Side-chain replacements in a minibinder directed at cytochrome b-c1 complex subunit 7

The target was cytochrome b-c1 complex subunit 7 from Neoptera, or possibly one domain of it: MPIMKALASNVAVRRWAYNLSGFNKFGLHHDDVLQENDDVKEALRRLPAHKVDERSFRIIRAMQLSLQKIELPKEQWTKFEEDDRYLKPYLEEVIKEREEKEYWEKNYY

The starting design was a helical minibinder of 79 residues: SLKDQLSQYGPLSKADKKMAKELEANPDKFIKEMEDAGLLETESPEDFEKAVDEKEKDPNYQRFLKLVKKVVVNYYLNN

This is the structural model for those sequences.
Amino acid sequence: MPIMKALASNVAVRRWAYNLSGFNKFGLHHDDVLQENDDVKEALRRLPAHKVDERSFRIIRAMQLSLQKIELPKEQWTKFEEDDRYLKPYLEEVIKEREEKEYWEKNYY
Amino acid sequence: SLKDQLSQYGPLSKADKKMAKELEANPDKFIKEMEDAGLLETESPEDFEKAVDEKEKDPNYQRFLKLVKKVVVNYYLNN
Repeated sequence: MPIMKALASNVAVRRWAYNLSGFNKFGLHHDDVLQENDDVKEALRRLPAHKVDERSFRIIRAMQLSLQKIELPKEQWTKFEEDDRYLKPYLEEVIKEREEKEYWEKNYY
Repeated sequence: SLKDQLSQYGPLSKADKKMAKELEANPDKFIKEMEDAGLLETESPEDFEKAVDEKEKDPNYQRFLKLVKKVVVNYYLNN
């Protein structure tokens, strides 16, 4: 998606997408809402236990708020600059490892 | 899923995917339209949203901006 890569380099567009997404109103970080494909599941397996616990708390709270159809007070919304991409380094490593394995398998045979 | 419960834009439909593919076929035009709308040079979410609100008053941009919102949010939530 070359056009999406160009947009993702623009901070105003990233802030816009962040504010449109809505997860920050429930106190979530971006990485809390990643769809759990195989790469994300492996990255979560590598995540330190205290980060897993913090993630679980945020998700449980968000689910409770969503079921009640309320948001956190605005001052408690996750801010773009304070959003912790805690899973990103693990996910990038998982993807890199998978792509290297696929390259070797393809080029070895 | 939590993403589906929280997202007001939902997943991309087949029509949305087709229109997104058309945008990818002409990326320079898309980027120019975003720039001409003033949407790439704002520094704050409030100023950016104000610029979007003003451009949504222009019939020539309404359908474009609706698609862009859906595509950008779905891309961001998956990446």

The site lay mainly along the target's N-terminal helices, where Ile3, Met4, Leu7, Val13, Trp16 and Leu20 formed a hydrophobic surface that continued towards Phe23, Phe26 and His30. Binder helix 5 ran along this surface, with the other four helices contacting it from the sides. Every structure and every effect on binding described here was computed rather than measured. All replacements were made in the binder, and each candidate was built from, and compared with, the best design so far.

1. With p.Met19Phe + p.Ile31Val, predicted binding was greatly improved, and both replacements were carried forward. Neither position, in helices 2 and 3 respectively, made a steady target contact before or after. Elsewhere, binder Met34, Leu39 and Val68 gained contacts with target Ile3, Leu7 and Met4, respectively. Altered packing within the binder may have presented its hydrophobic face better, although the two replacements could not be assessed separately.

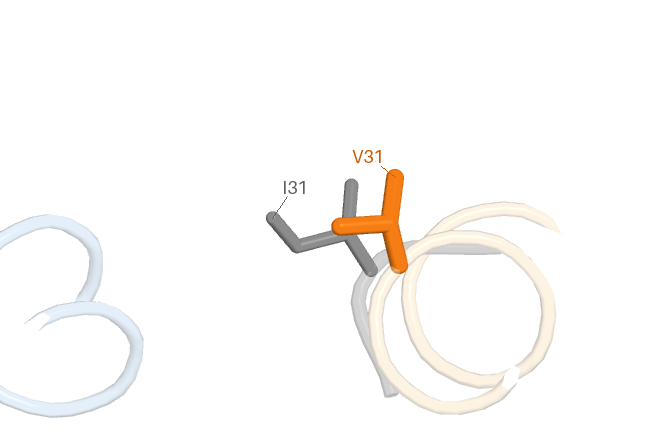
The site of p.Ile31Val, with the old binder laid onto the new pose, the old side chain gray and the new one orange; target residues, blue in close-ups, are too distant to appear. Each close-up shows one of several predicted models, with close polar atoms joined by dashes; only those that persist from model to model count as bonds in the text.

2. The candidate p.Glu24Lys + p.Tyr76Trp was far less likely to bind, by the model, and was discarded. Binder Glu24, in helix 2, had accepted hydrogen bonds from the backbone of target Ile3 and Met4, which a lysine side chain cannot do. Binder Tyr76, in helix 5, had nestled among target Arg14, Ala17, Tyr18, Phe23 and His30, where tryptophan may have been too bulky. The candidate could not be placed reliably, so both explanations remained inferences.

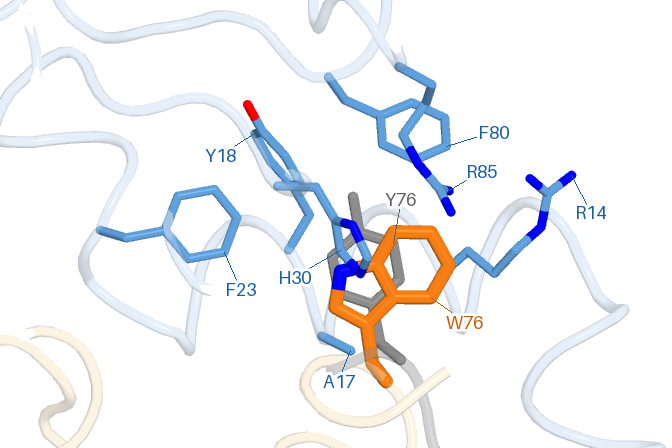
p.Tyr76Trp among target Arg14, Ala17, Tyr18, Phe23 and His30.

3. Introducing p.Glu49Ser + p.Tyr75Arg was predicted to weaken binding severely. Binder Glu49, in helix 4, had rested against target Trp16 and hydrogen-bonded to target Asn19, while Tyr75 in helix 5 had covered target Ala8. Serine plausibly lacked the necessary reach, and arginine may have brought an unsuitable charge to a nonpolar contact, but no dependable complex emerged to show this.

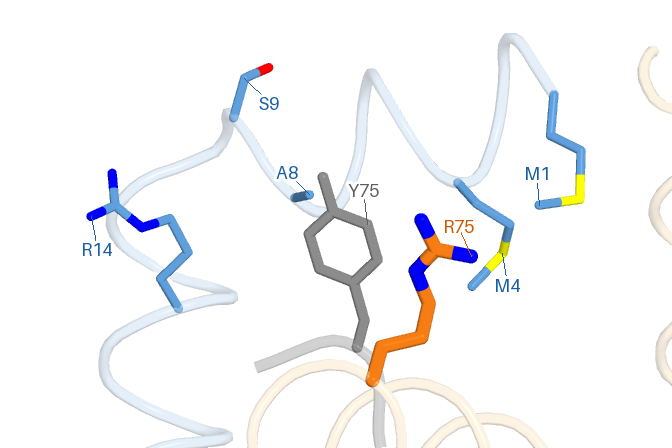
p.Tyr75Arg beside target Met1, Met4, Ala8, Ser9 and Arg14.

4. The pair p.Glu24Phe + p.Glu49Gln was predicted to destabilize the complex strongly. Binder Phe24 lay against target Ile3, Met4 and Leu7 but lacked the glutamate's hydrogen bonds to the backbone. Binder Gln49 only grazed target Lys25, having left target Trp16 and Asn19, and the binder shifted. The new hydrophobic contacts apparently did not compensate for these losses.

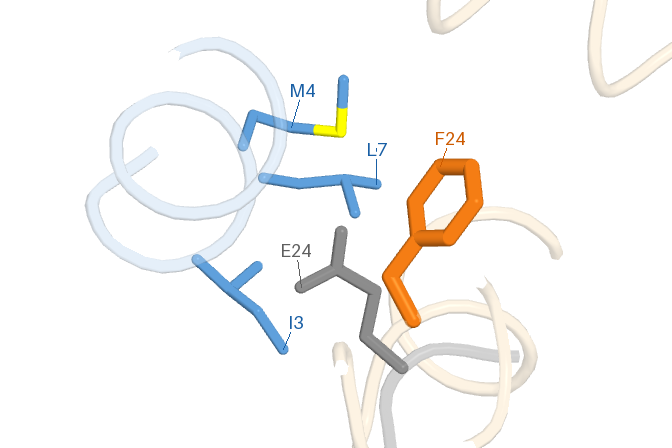
p.Glu24Phe with target Ile3, Met4 and Leu7, the old binder overlaid on the new pose.

5. For p.Tyr9Gln + p.Glu49Asp, predicted binding was sharply reduced. Tyr9 in binder helix 1 had packed against target Leu20, which glutamine scarcely reached. Aspartate preserved the charge at position 49 but held no steady contact, suggesting that glutamate's extra length mattered in this arrangement. Binder Met34 also lost target Ile3 and Leu7.

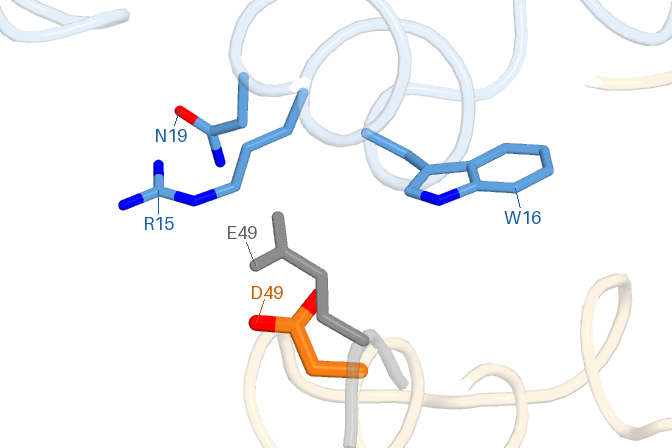
p.Glu49Asp near target Arg15, Trp16 and Asn19.

6. The replacements p.Ser1Asp + p.Gln5Asn made the design much less likely to bind, by the model. A faint contact with target Ser66 passed from the binder's first residue to Asn5 in helix 1, which hardly explained the result. Indirect effects may have contributed, since binder Leu6, Met34 and Leu39 lost target Phe23, Ile3 and Leu7, respectively.

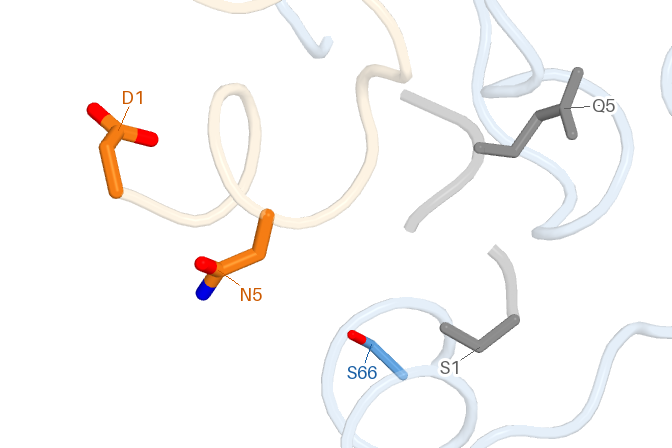
p.Ser1Asp + p.Gln5Asn near target Ser66, the old binder overlaid on the new pose.

7. Combining p.Tyr9Phe + p.Glu24Leu was predicted to weaken binding greatly, and the model found no trustworthy placement. Phenylalanine retained the ring that had met target Leu20, whereas leucine could not reproduce the hydrogen bonds to target Ile3 and Met4. This again suggested a need for a hydrogen-bond acceptor at binder position 24, without excluding a role for the tyrosine hydroxyl.

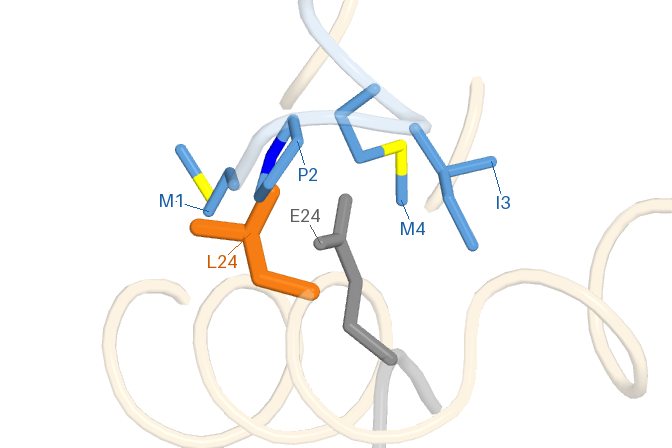
p.Glu24Leu laid onto the earlier design's pose, beside target Met1, Pro2, Ile3 and Met4.

8. With p.Leu23Met + p.Glu24Asp, predicted binding was reduced. Position 23, in binder helix 2, exchanged a marginal contact with target Met4 for one with target Ile3. Binder Asp24 still hydrogen-bonded to the backbone of target Ile3, but no longer to that of Met4. Retaining a carboxylate may explain why the decline was smaller than in the other candidates altered at position 24.

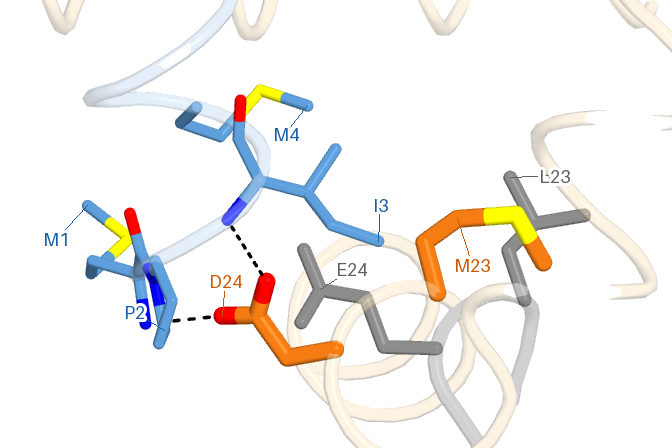
p.Leu23Met + p.Glu24Asp beside target Met1 to Met4, the old binder overlaid on the new pose.

9. The candidate p.Met34Val + p.Thr42Trp was predicted to destabilize the complex markedly. Met34 in binder helix 3 had contacted target Ile3 and Leu7, and the binder's loop residue Thr42 had contacted target Asn10 and Ala12. Neither new side chain engaged the target steadily, perhaps because valine was too short and tryptophan too large. The binder moved, and its Glu24 lost its hydrogen bonds to the target backbone.

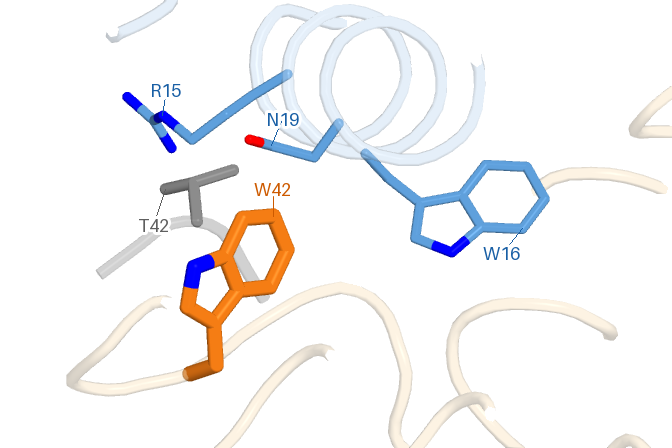
p.Thr42Trp near target Arg15, Trp16 and Asn19, the old binder overlaid on the new pose.

10. The pair p.Glu56Tyr + p.Leu67Lys was predicted to strengthen binding, and this candidate became the best design so far. Loop position 56 had no steady target contact in either form, while position 67 in helix 5 gave up its contact with target Met4. The binder settled differently: its Tyr9 hydrogen-bonded to the backbone of target Leu20, and its Val31 and Met34 reached target Val13 and Trp16. The gain probably arose from this rearrangement, even though binder Glu24 lost its hydrogen bond to target Ile3, which was therefore not indispensable.

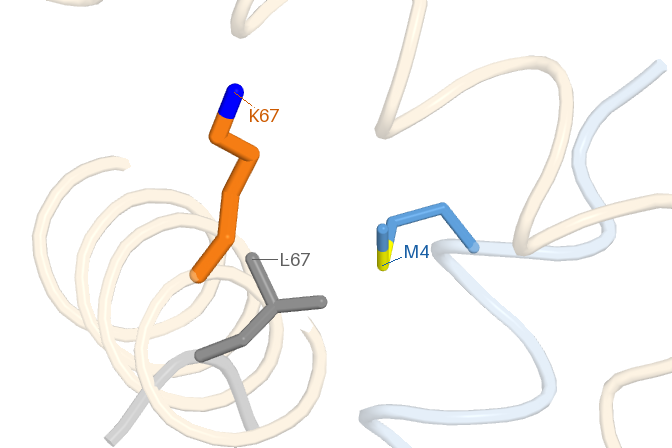
p.Leu67Lys beside target Met4.

11. After p.Leu23Ile + p.Tyr76Met, predicted binding was essentially unchanged, and neither replacement was kept. Binder Ile23 made fuller contact with target Met4. Binder Met76 retained target Ala17 and Tyr18 and the bond from its own backbone to target His30, but lost the ring's packing against target Phe23 and His30. Gains elsewhere, including a salt bridge from binder Glu43 to target Lys74, may have offset that loss.

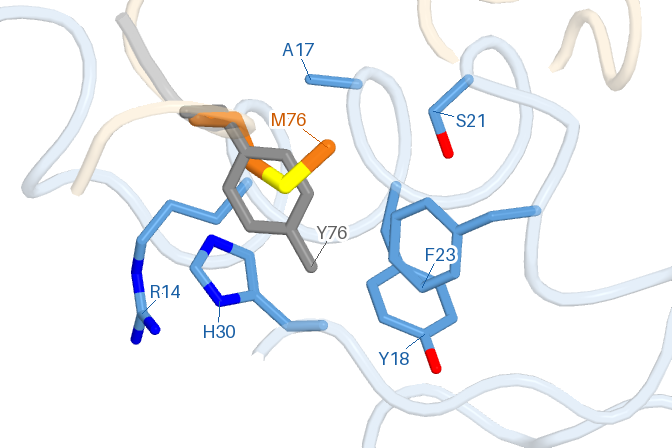
p.Tyr76Met among target Arg14, Ala17, Tyr18, Ser21, Phe23 and His30.

12. A design carrying p.Gln5Ser + p.Leu40Tyr was far less likely to bind, by the model. Binder Gln5 had brushed target Ser21, Gly22, Phe26 and Glu71, of which serine reached only Ser21. At loop position 40, leucine had lain against target Trp16, whereas tyrosine met target Asn10 and Ala12. Binder Leu39 and Thr42 also lost their hydrogen bonds to Trp16, suggesting that the larger ring disturbed the loop's fit.

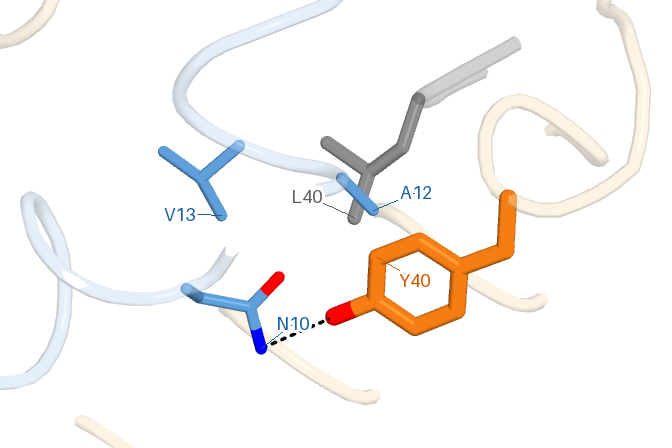
p.Leu40Tyr with target Asn10, Ala12 and Val13, the old binder overlaid on the new pose.

13. With p.Gln5Leu + p.Ser44Ile, predicted binding was greatly reduced. Both positions turned glancing contacts into closer packing, binder Leu5 against target Ser21 and Gly22, and the binder's loop residue Ile44 against target Asn19 and Leu20. However, binder Tyr9 lost both its packing and its hydrogen bond with target Leu20. The added hydrophobic contacts seemed to displace more valuable ones.

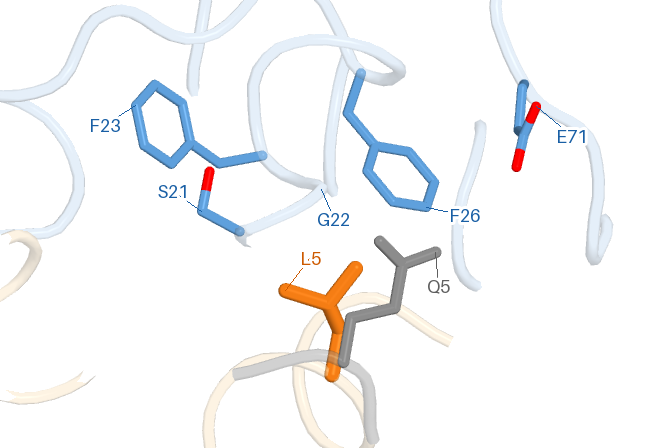
p.Gln5Leu near target Ser21, Gly22, Phe23, Phe26 and Glu71.

14. Introducing p.Pro45Leu + p.Leu77Ala was predicted to destabilize the complex severely. Position 45, in binder helix 4, moved from target Leu20 to target Asn19 and Trp77. In helix 5, Ala77 formed a main-chain hydrogen bond with target Gln35 but lacked leucine's contacts with target Ser21 and Phe23. Losing proline's rigidity, leucine's bulk or both may have caused the accompanying shift, in which binder Leu2 lost target Phe23 and Ser66.

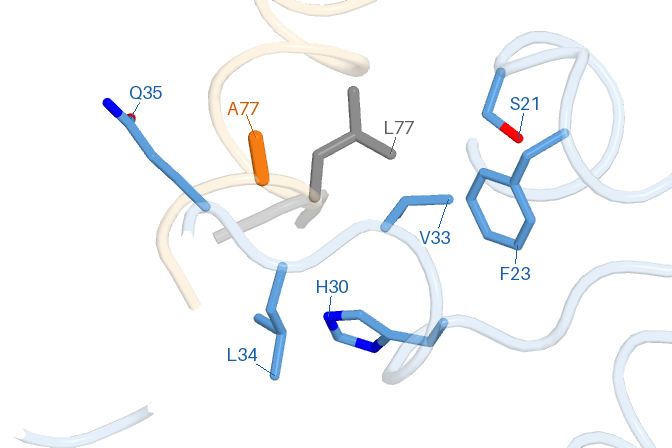
p.Leu77Ala with target Ser21, Phe23, His30, Val33, Leu34 and Gln35.

15. The combination p.Gln5Phe + p.Tyr76Leu was predicted to weaken binding substantially. Binder Phe5 contacted target Met4 instead of the region around target Ser21. Binder Leu76 met target Ala8, Arg14 and Ala17, leaving Tyr18, Phe23 and His30. Because binder Leu2 also lost target Phe23, Phe26 and Ser66, poorer coverage of the target's aromatic patch was a plausible cause.

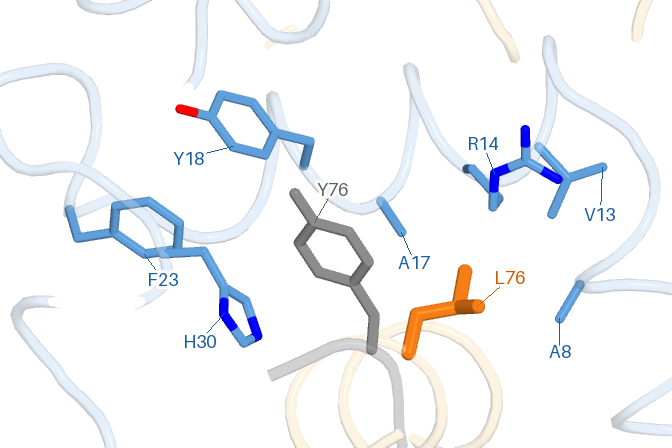
p.Tyr76Leu with target Ala8, Arg14, Ala17, Tyr18, Phe23 and His30.

16. The replacements p.Val31Ile + p.Pro45Ala left the design much less likely to bind, by the model. Binder Val31 had fitted against target Leu7 and Val13, but the restored isoleucine only skimmed target Asn10 and Val13. Alanine likewise loosened the proline's contact with target Leu20, and binder Leu2 again lost target Phe23 and Phe26. This agreed with preferences for Val31 in candidate 1 and Pro45 in candidate 14, although neither was tested alone.

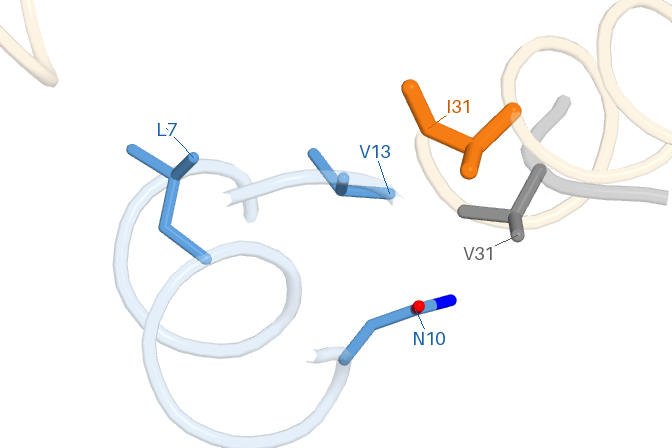
p.Val31Ile beside target Leu7, Asn10 and Val13.

17. For p.Tyr75Trp + p.Tyr76Leu, predicted binding was about the same, and the pair was not retained. Binder Trp75 kept target Met4 and Ala8 while exchanging Lys5 for Arg14. Binder Leu76 lost the packing against target Phe23 and His30, but kept Ala17, Tyr18 and its backbone hydrogen bond to His30. Leucine was thus tolerable here, suggesting that the decline in candidate 15 involved p.Gln5Phe, alone or in combination.

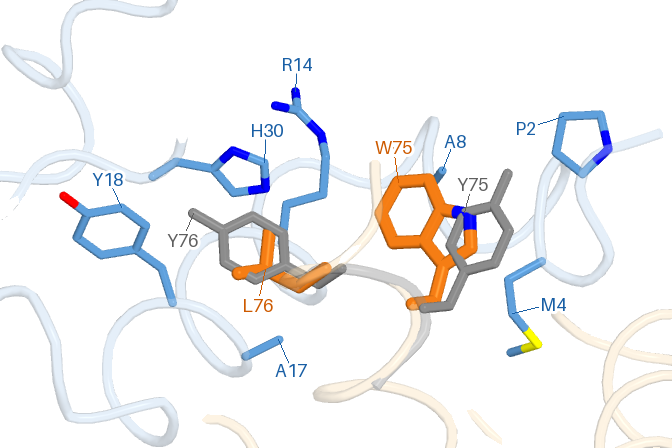
p.Tyr75Trp + p.Tyr76Leu with target Met4, Ala8, Arg14, Ala17, Tyr18 and His30.

The best design overall was candidate 10, which carried p.Met19Phe + p.Ile31Val + p.Glu56Tyr + p.Leu67Lys. Its interface was modelled with confidence, and its predicted binding was greatly improved over the start.

Its sequence was: SLKDQLSQYGPLSKADKKFAKELEANPDKFVKEMEDAGLLETESPEDFEKAVDEKYKDPNYQRFLKKVKKVVVNYYLNN

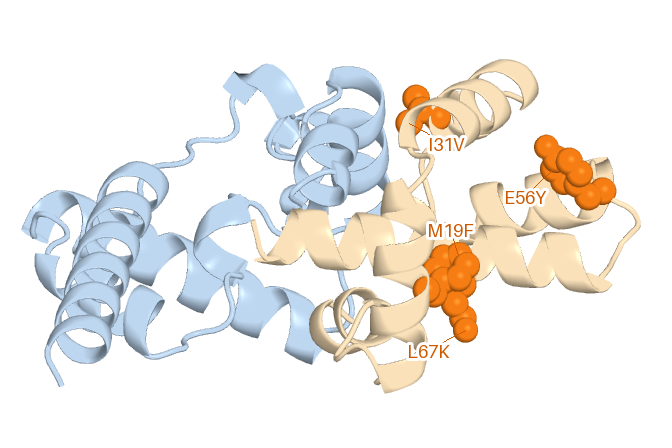
The final complex, with the target pale blue, the binder pale orange and the side chains that differ from the start as orange spheres.

Taken together, the predictions favored close hydrophobic coverage of the target's N-terminal helices, secured by hydrogen bonds. Target Trp16 was enclosed by binder Met34, Leu40, Phe48, Lys69 and Val72, with hydrogen bonds from binder Thr42 and the Leu39 backbone. Target Leu20 appeared to suit tyrosine at binder position 9, which both packed and hydrogen-bonded, and proline at 45. Compact valine at binder position 31 fitted target Leu7 and Val13, while leucines at binder positions 2 and 77 covered the region around target Phe23. Binder position 75 accommodated tyrosine or tryptophan, and 76 accommodated tyrosine, methionine or leucine where its backbone bond to target His30 survived.

The predictions also favored keeping glutamate at binder positions 24 and 49 and glutamine at 5, since every candidate that altered them fared worse. They disfavored large aromatics at loop positions 40 and 42, shorter side chains at 34 and 77, and new hydrophobic contacts gained at the expense of established ones. Because replacements came in pairs, these positional preferences remained inferences. Both predicted gains came from positions with little or no direct target contact beforehand, suggesting that residues which shape and orient the binder mattered alongside those at the interface.